# Mutations in a minibinder against a Herbaspirillum dodecin domain-containing protein

The target was a dodecin domain-containing protein from Herbaspirillum.

Target sequence: MNERKLDNSNTYKIIEVVGSSPNSSDDAIRNALADVVKTVKHVDWFEVTQCRGHVENGSIGHFQVGLKIGFRVEA

Starting minibinder: SEEAMRAQNALADAVIREVAANSGEEIDVPLRAGEDTYTIDLVSKRGVARLEVSKERPIPDVLRLVREALAQ

Modelled complex:
């Protein structure tokens, strides 16, 4: 059978967000995804674009992670 | 990949914690992955120190380089 449908069945939009957490970069990602899924349907993939931390007075203020998040557009 | 993301996050967290443990200054610590290297910046009012390290370099070696940069 022709594979064209499987190869080209989905169109995605991409948004860029920054997640934040006082605990870890992984938690920052979870926070961002949890917030995005409240208003964006069909979140399907994400890509980490940058990790960042802010340090002051020997303490970590927060871990931040830049993300590209891909979501499927309804046909 | 998930493995690459986990490796990047683990290194970033280790570096950020090391900076916190070894400096009283206000420092922003951006880290990003290139093809074969990570770029780590230590950004403070004194300026920017940039480390470019091989992705194959063990975390303890990267942390040593970070400590050396903070001591400058």
């Amino acid at each position: 059978m022709n594979e064209r449908k499987l190869d080209n069945s989905n169109t995605y939009k991409i948004i860029e967000v920054v997640g934040s957490s006082p605990n870890s970069s992984d938690d920052a990602i979870r926070n961002a995804l949890a917030d995005v899924v409240k208003t964006v349907k069909h979140v399907d993939w994400f890509e980490v674009t940058q990790c960042r931390g802010h340090v002051e007075n020997g303490s970590i203020g927060h871990f931040q992670v830049g993300l590209k998040i891909g979501f499927r557009v309804e046909a | 990949s998930e493995e690459a993301m986990r490796a990047q996050n683990a290194l970033a967290d280790a570096v950020i914690r090391e900076v916190a443990a070894n400096s009283g200054e206000e420092i922003d610590v951006p880290l990003r992955a290139g093809e074969d290297t990570y770029t780590i910046d230590l950004v403070s009012k004194r300026g920017v120190a940039r480390l470019e390290v091989s992705k194959e370099r063990p975390i303890p070696d990267v942390l040593r380089l970070v400590r050396e940069a903070l001591a400058q």

All structures and binding outcomes here came from computation, not from experimental measurement.

## Trial 1: D13Y+A20V

D13Y+A20V came out far behind the starting design, the initial parent, in the prediction. Binder Asp13 had hydrogen-bonded to target Ser25, and binder Ala20 had rested against target Val55 and Ser59. The variant could not be placed reliably; either larger side chain may have crowded the helix contact.

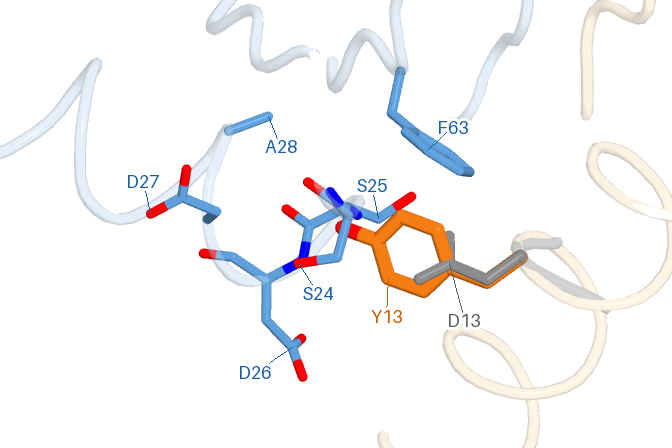
D13Y overlaid on the parent's pose near target Ser24, Ser25 and Phe63, with the old side chain gray, the new one orange and target residues blue. Only one of the repeated predictions is pictured each time, with dashes for its possible hydrogen bonds; some don't hold up in repeat predictions, and the text doesn't count them.

## Trial 2: A12Q+A20I

A12Q+A20I also fell far behind the parent. Both binder alanines lay on the first helix, Ala12 against target Cys51 and Ala20 against target Val55 and Ser59. No dependable complex emerged, so a lack of room at either site was only an inference.

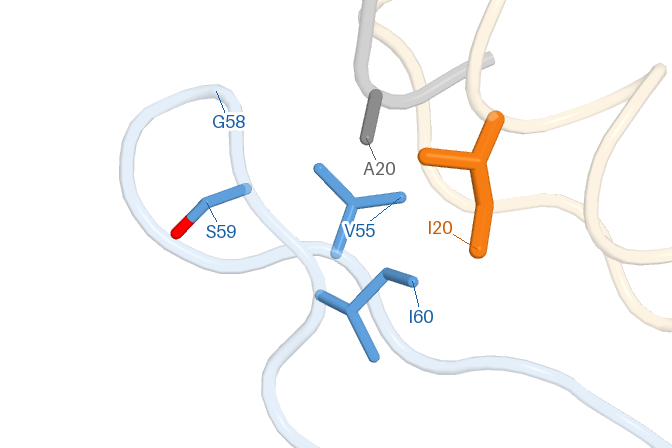
A20I beside target Val55, Ser59 and Ile60.

## Trial 3: R17Q+L31D

The prediction put R17Q+L31D far behind. Binder Arg17 had hydrogen-bonded to the backbone of target Asn23 and lain across target Ile60 and Phe63, while binder Leu31 had paired backbones with target Cys51. The new arrangement was uncertain. Glutamine's shorter reach or aspartate's poor fit in strands could have been responsible.

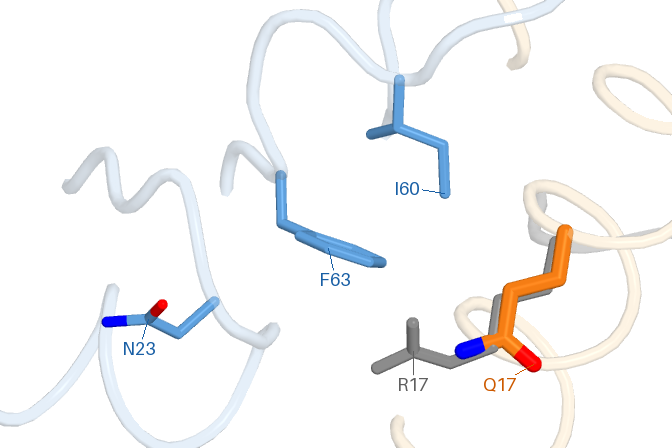
R17Q with target Asn23, Ile60 and Phe63.

## Trial 4: A20P+D28F

A20P+D28F trailed the parent by a wide margin, with no trustworthy binding geometry. Proline may have distorted the binder's helix where it met target Val55, and phenylalanine could not reproduce the hydrogen bond from binder Asp28 to target His54.

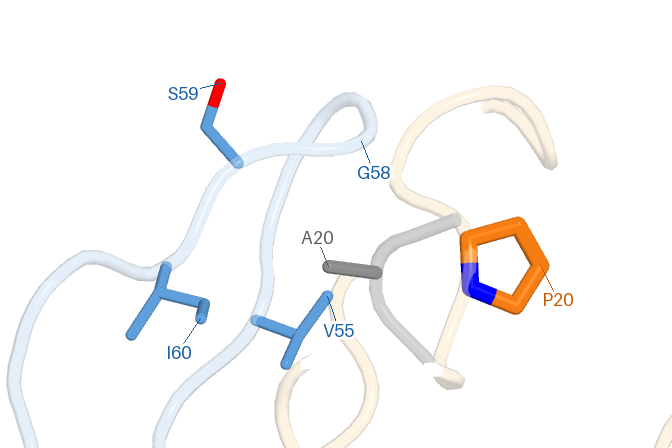
A20P overlaid on the parent's pose near target Val55 and Ser59.

## Trial 5: I16D+I27L

I16D+I27L came out far behind, and its position on the target was unresolved. Binder Ile16 had nestled against target Gly53, Ile60 and Phe63, a nonpolar patch where burying a charge would probably be costly. The milder strand mutation, I27L, was not tested separately.

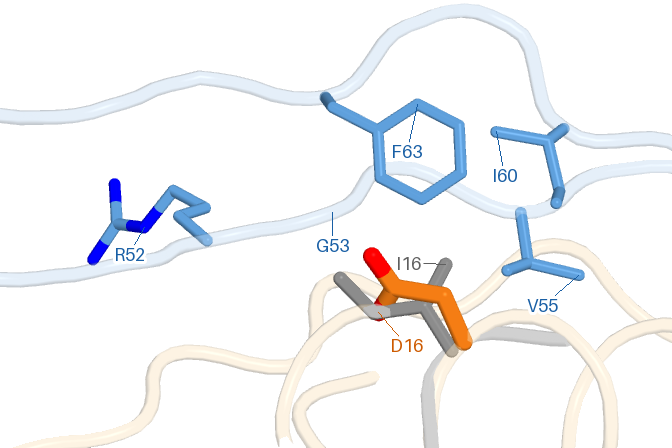
I16D overlaid on the parent's pose near target Gly53, Ile60 and Phe63.

## Trial 6: R17K+A20M

With R17K+A20M, the design dropped far behind and lacked a credible docked structure. Lysine kept the charge of binder Arg17 but not its branched hydrogen-bonding group, which may have mattered for reaching target Asn23. Methionine again enlarged binder position 20.

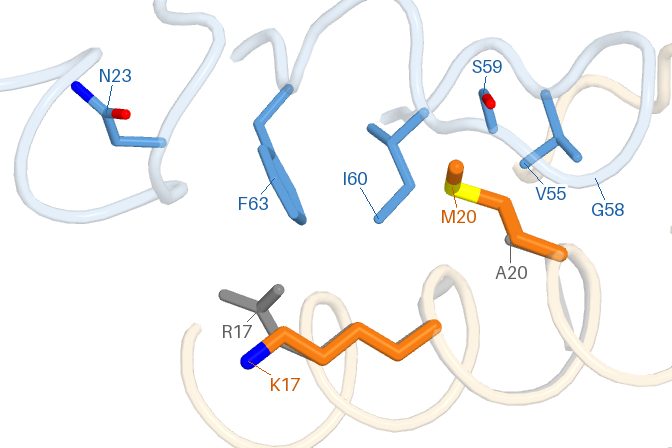
R17K+A20M overlaid on the parent's pose near target Asn23, Val55, Ile60 and Phe63.

## Trial 7: A20V

A20V alone landed far behind the parent. Two extra methyl groups sufficed to leave the complex undefined, suggesting that binder Ala20 fitted too snugly against target Val55 and Ser59 to be enlarged. This also meant that the mutations previously paired with changes at this position could not be judged individually.

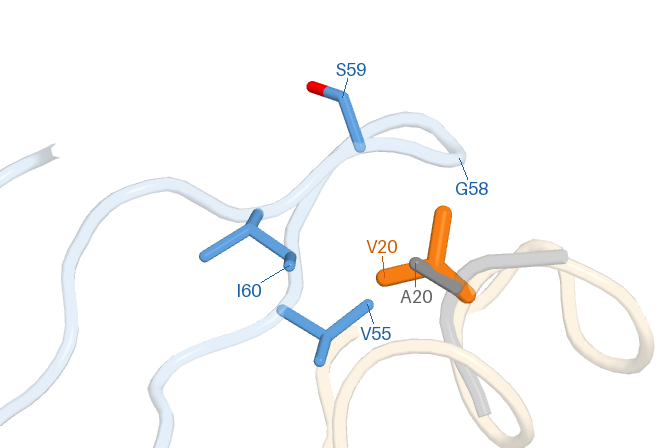
A20V beside target Val55, Gly58, Ser59 and Ile60.

## Trial 8: I27W+R32F

I27W+R32F came out about level with the parent and was not kept. Binder Trp27 preserved backbone pairing with target Val55, leaned against that residue and added a backbone hydrogen bond to target His54. Binder Phe32 touched target Gln50, as arginine had. The extra contacts brought no evident net benefit.

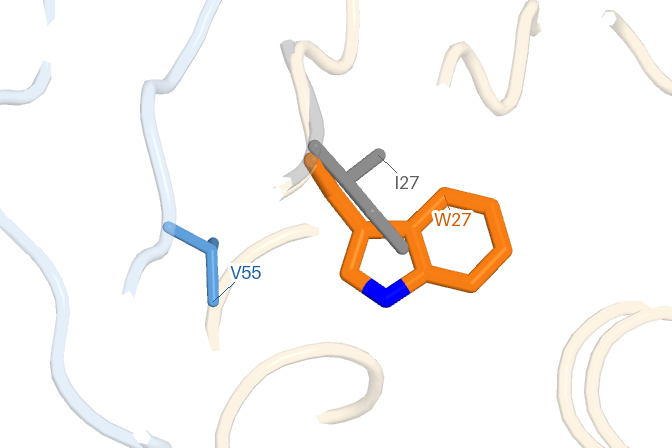
I27W next to target Val55.

## Trial 9: D13N+I27F

D13N+I27F finished behind the parent. Binder Asn13 still hydrogen-bonded to target Ser25 and contacted target Phe63, but no longer packed closely against target Ser24 and Ser25. Binder Phe27 retained the backbone pairing. Looser packing or the lost charge at position 13 may have mattered, although the mutations were not separated.

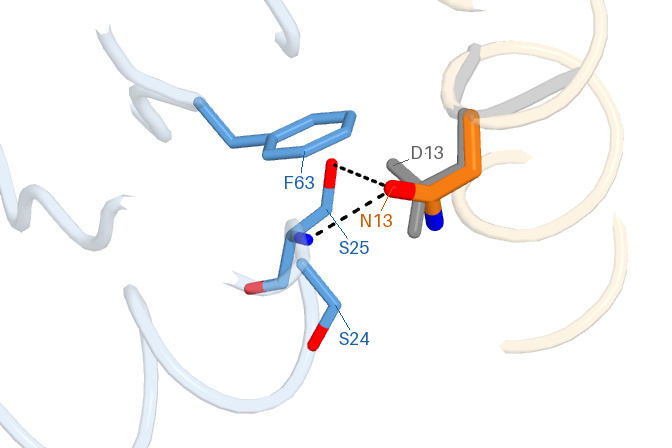
D13N with target Ser24, Ser25 and Phe63.

## Trial 10: N9A+E26R

N9A+E26R left the prediction essentially unchanged, and the parent was retained. Binder Ala9 gave up asparagine's hydrogen bond to target Asp26. In the binder's loop, Arg26 removed a like-charge pairing with target Glu56 but lost the contacts with target His54. These effects may have cancelled, or each may have been small.

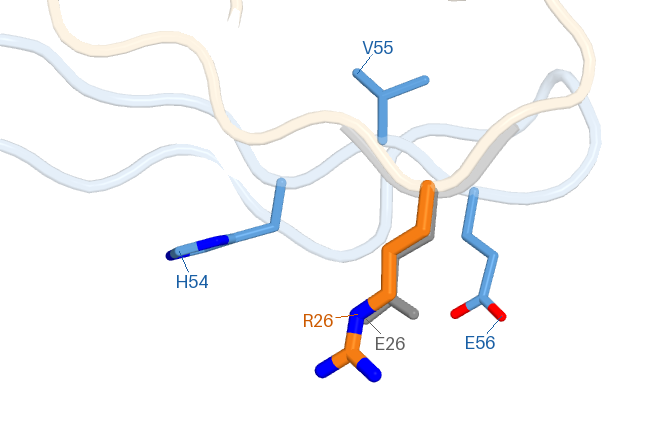
E26R near target His54 and Glu56.

## Trial 11: I27V+D28G

I27V+D28G came out far behind. Binder Val27 kept the backbone pairing with target Val55, but binder Gly28 lost the hydrogen bond to target His54, and binder Glu26 no longer packed against target Glu56. Glycine's flexibility may also have loosened the strand, though a cost from valine could not be excluded.

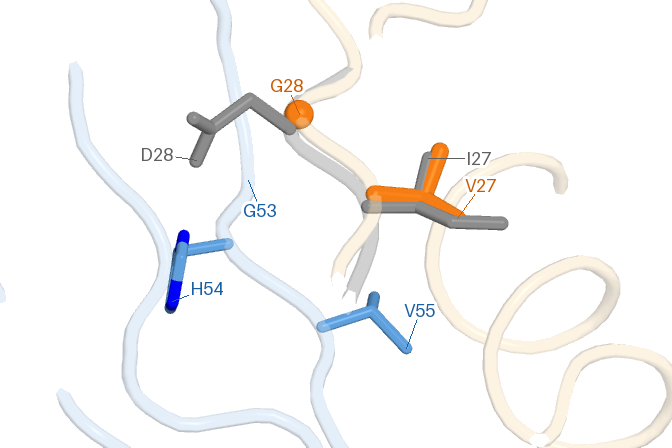
I27V+D28G opposite target Gly53, His54 and Val55.

## Trial 12: G24D+V29I

G24D+V29I came out ahead in the prediction and became the parent. Binder Asp24 and Ile29 maintained backbone hydrogen bonds with target Asn57 and Gly53, respectively. Binder Ile29 and Ile27 both gained side-chain contact with target Val55. Better burial of that valine was a plausible cause, but neither mutation was isolated.

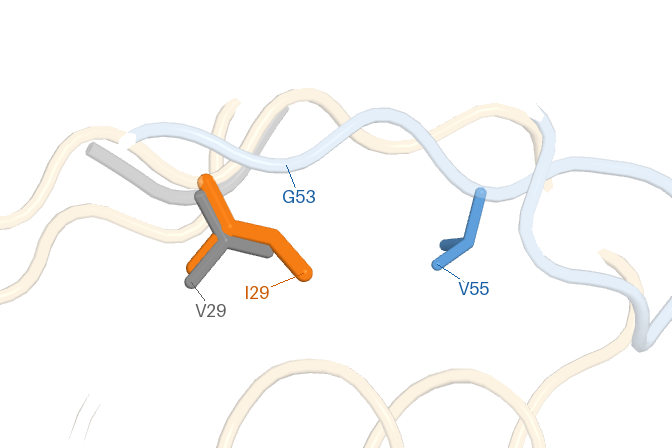
V29I beside target Gly53 and Val55.

## Trial 13: Q8F

Q8F moved ahead of the new parent and was carried forward. On the binder's helix, Gln8 had contacted only target Cys51, whereas Phe8 spanned target Val48, Gln50 and Cys51. Binder Ile29 and Leu31 also settled against target Gly53 and Cys51, respectively. The broader nonpolar contact apparently outweighed a lost hydrogen bond between binder Asn9 and target Asp26.

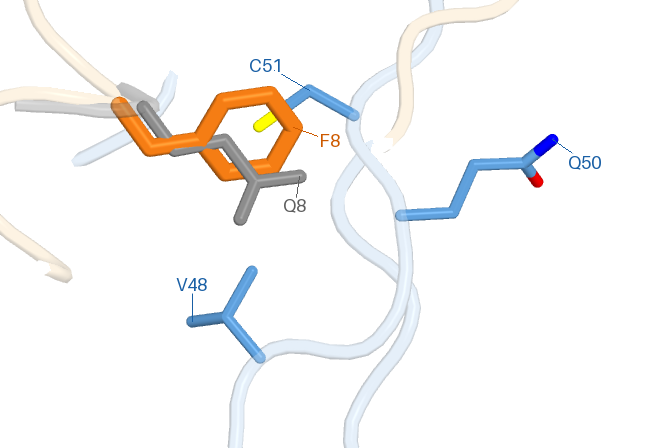
Q8F with target Val48, Gln50 and Cys51.

## Trial 14: I27M

I27M roughly tied with the parent and was set aside. Binder Met27 covered target Val55 as isoleucine had. Hydrogen bonds appeared from its backbone to target His54 and from binder Asn9 to target Asp26, while binder Ile29 lost its packing against target Gly53. Position 27 seemed to tolerate different hydrophobic shapes.

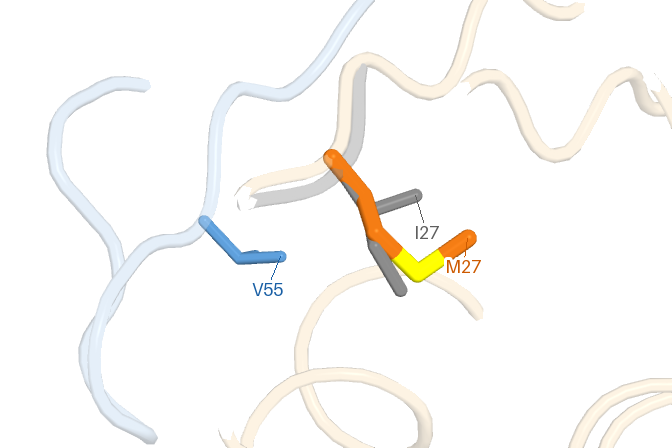
I27M next to target Val55.

## Trial 15: A20F

A20F put the design far behind. In this parent, binder Ala20 sat against target Val55 and Ile60. No reliable complex was obtained with the ring in its place, consistent with a site too tight for any of the larger residues tried.

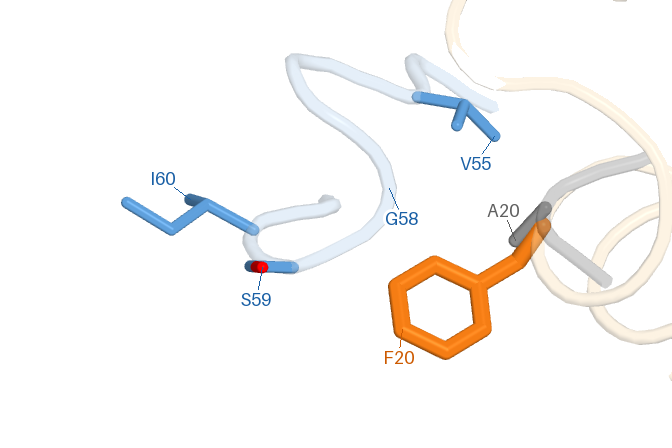
A20F beside target Val55, Gly58, Ser59 and Ile60.

## Trial 16: I27Y+R32D

The prediction placed I27Y+R32D ahead, and both mutations were kept. Binder Tyr27 stayed against target Val55 and added a backbone hydrogen bond to target His54, while binder Asp32 gained a hydrogen bond to target Gln50. Binder Val19 and Glu26 regained packing with target Val55 and a hydrogen bond to target His54, respectively. Methionine had made the same contacts as tyrosine without benefit, which pointed tentatively to Asp32.

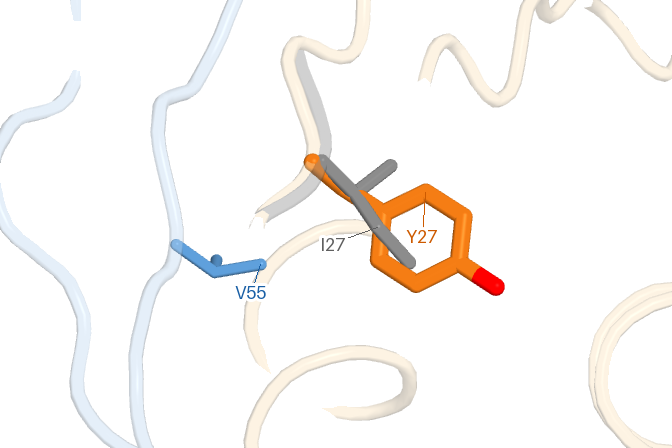
I27Y next to target Val55.

## Trial 17: N9L+P30Y

N9L+P30Y came out ahead and replaced the parent. Binder Leu9 exchanged asparagine's contact with target Ser25 for target Ile29 and Val48, suitable partners for a nonpolar side chain. Binder Tyr30 lay against target Arg52, as proline had. Either the hydrophobic contact or the removal of proline from the strand could have helped.

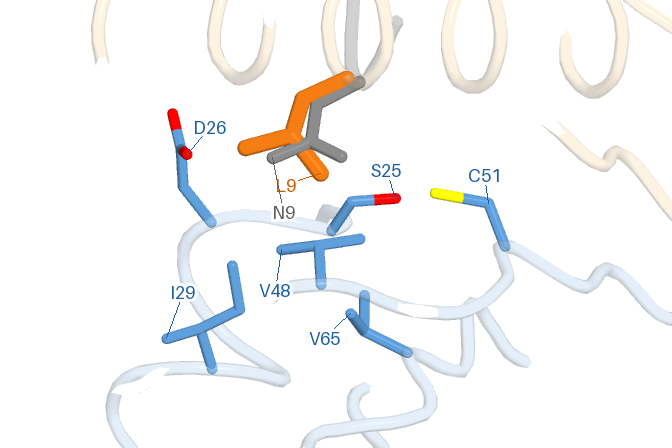
N9L among target Ser25, Asp26, Ile29 and Val48.

## Trial 18: E25Y+I29H

E25Y+I29H fell far behind, without a well-defined bound structure. Binder Glu25 had only grazed the target, whereas binder Ile29 had paired with target Gly53 and covered target Val55. A polar ring in that nonpolar contact was the likelier cause, though unproven.

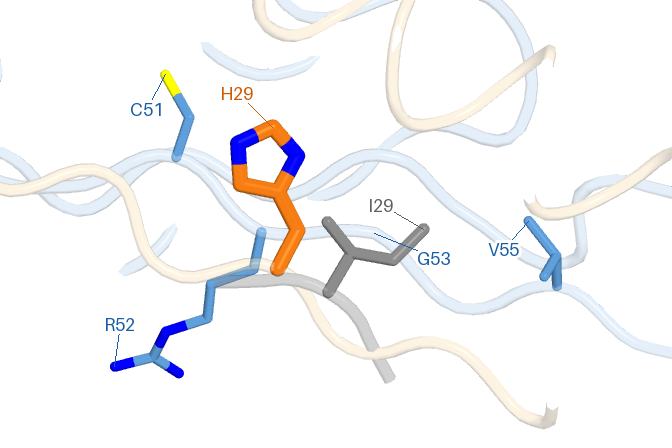
I29H overlaid on the parent's pose near target Gly53 and Val55.

## Trial 19: A12M+D32N

A12M+D32N came out behind the parent. Binder Met12 reached target Arg52 as well as Cys51, but binder Leu9 shifted from target Val48 to Ser25, and binder Arg17 and Ala20 lost contact with target Ile60. Binder Asn32 lost the hydrogen bond to target Gln50. A displaced helix, the missing bond or both may have been responsible.

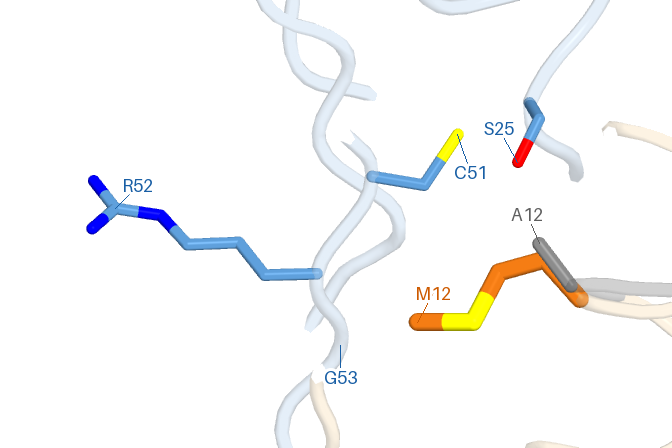
A12M near target Ser25, Cys51 and Arg52.

## Q8F+N9L+G24D+I27Y+V29I+P30Y+R32D

The best design overall was the one from trial 17, carrying Q8F+N9L+G24D+I27Y+V29I+P30Y+R32D. It came out far ahead of the starting design, with a confidently predicted interface.

Final sequence: SEEAMRAFLALADAVIREVAANSDEEYDIYLDAGEDTYTIDLVSKRGVARLEVSKERPIPDVLRLVREALAQ

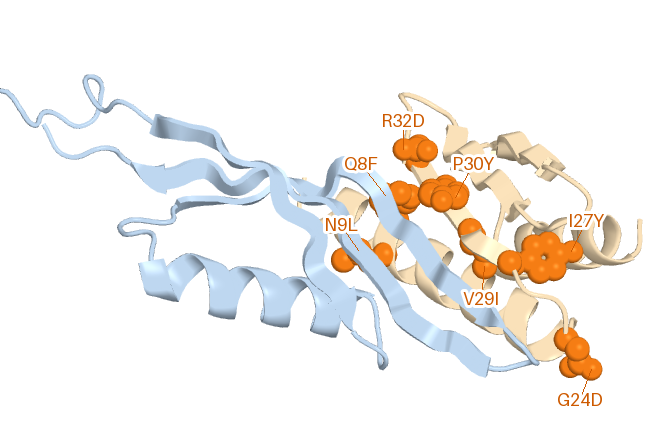
The whole final complex, with the target pale blue, the binder pale orange and side chains that differ from the start as orange spheres.

The predictions favored a binder that paired a strand with the target's Cys51–Val55 segment and laid a helix alongside it. On the helix, they favored large nonpolar residues near target Val48: Phe8 and, less certainly, Leu9. The best design also retained binder Ala12 against target Cys51, Asp13 bonded to target Ser25, and Ile16 and Arg17 over target Ile60 and Phe63. The clearest preference was for a small residue at binder position 20, where every replacement of alanine came out far behind.

On the binder's strand, positions 27, 29 and 31 supplied the backbone pairing. The predictions favored aliphatic side chains at 29 and 31, accepted several hydrophobic or aromatic ones at 27, and favored designs with aspartates at 28 and 32 bonding to target His54 and Gln50. They argued most directly against bulk at binder position 20. On the weaker evidence of paired mutations, they also disfavored bulk at 12, replacement of Asp13 or Arg17, negative charge at 16 or 31, glycine at 28 and histidine at 29.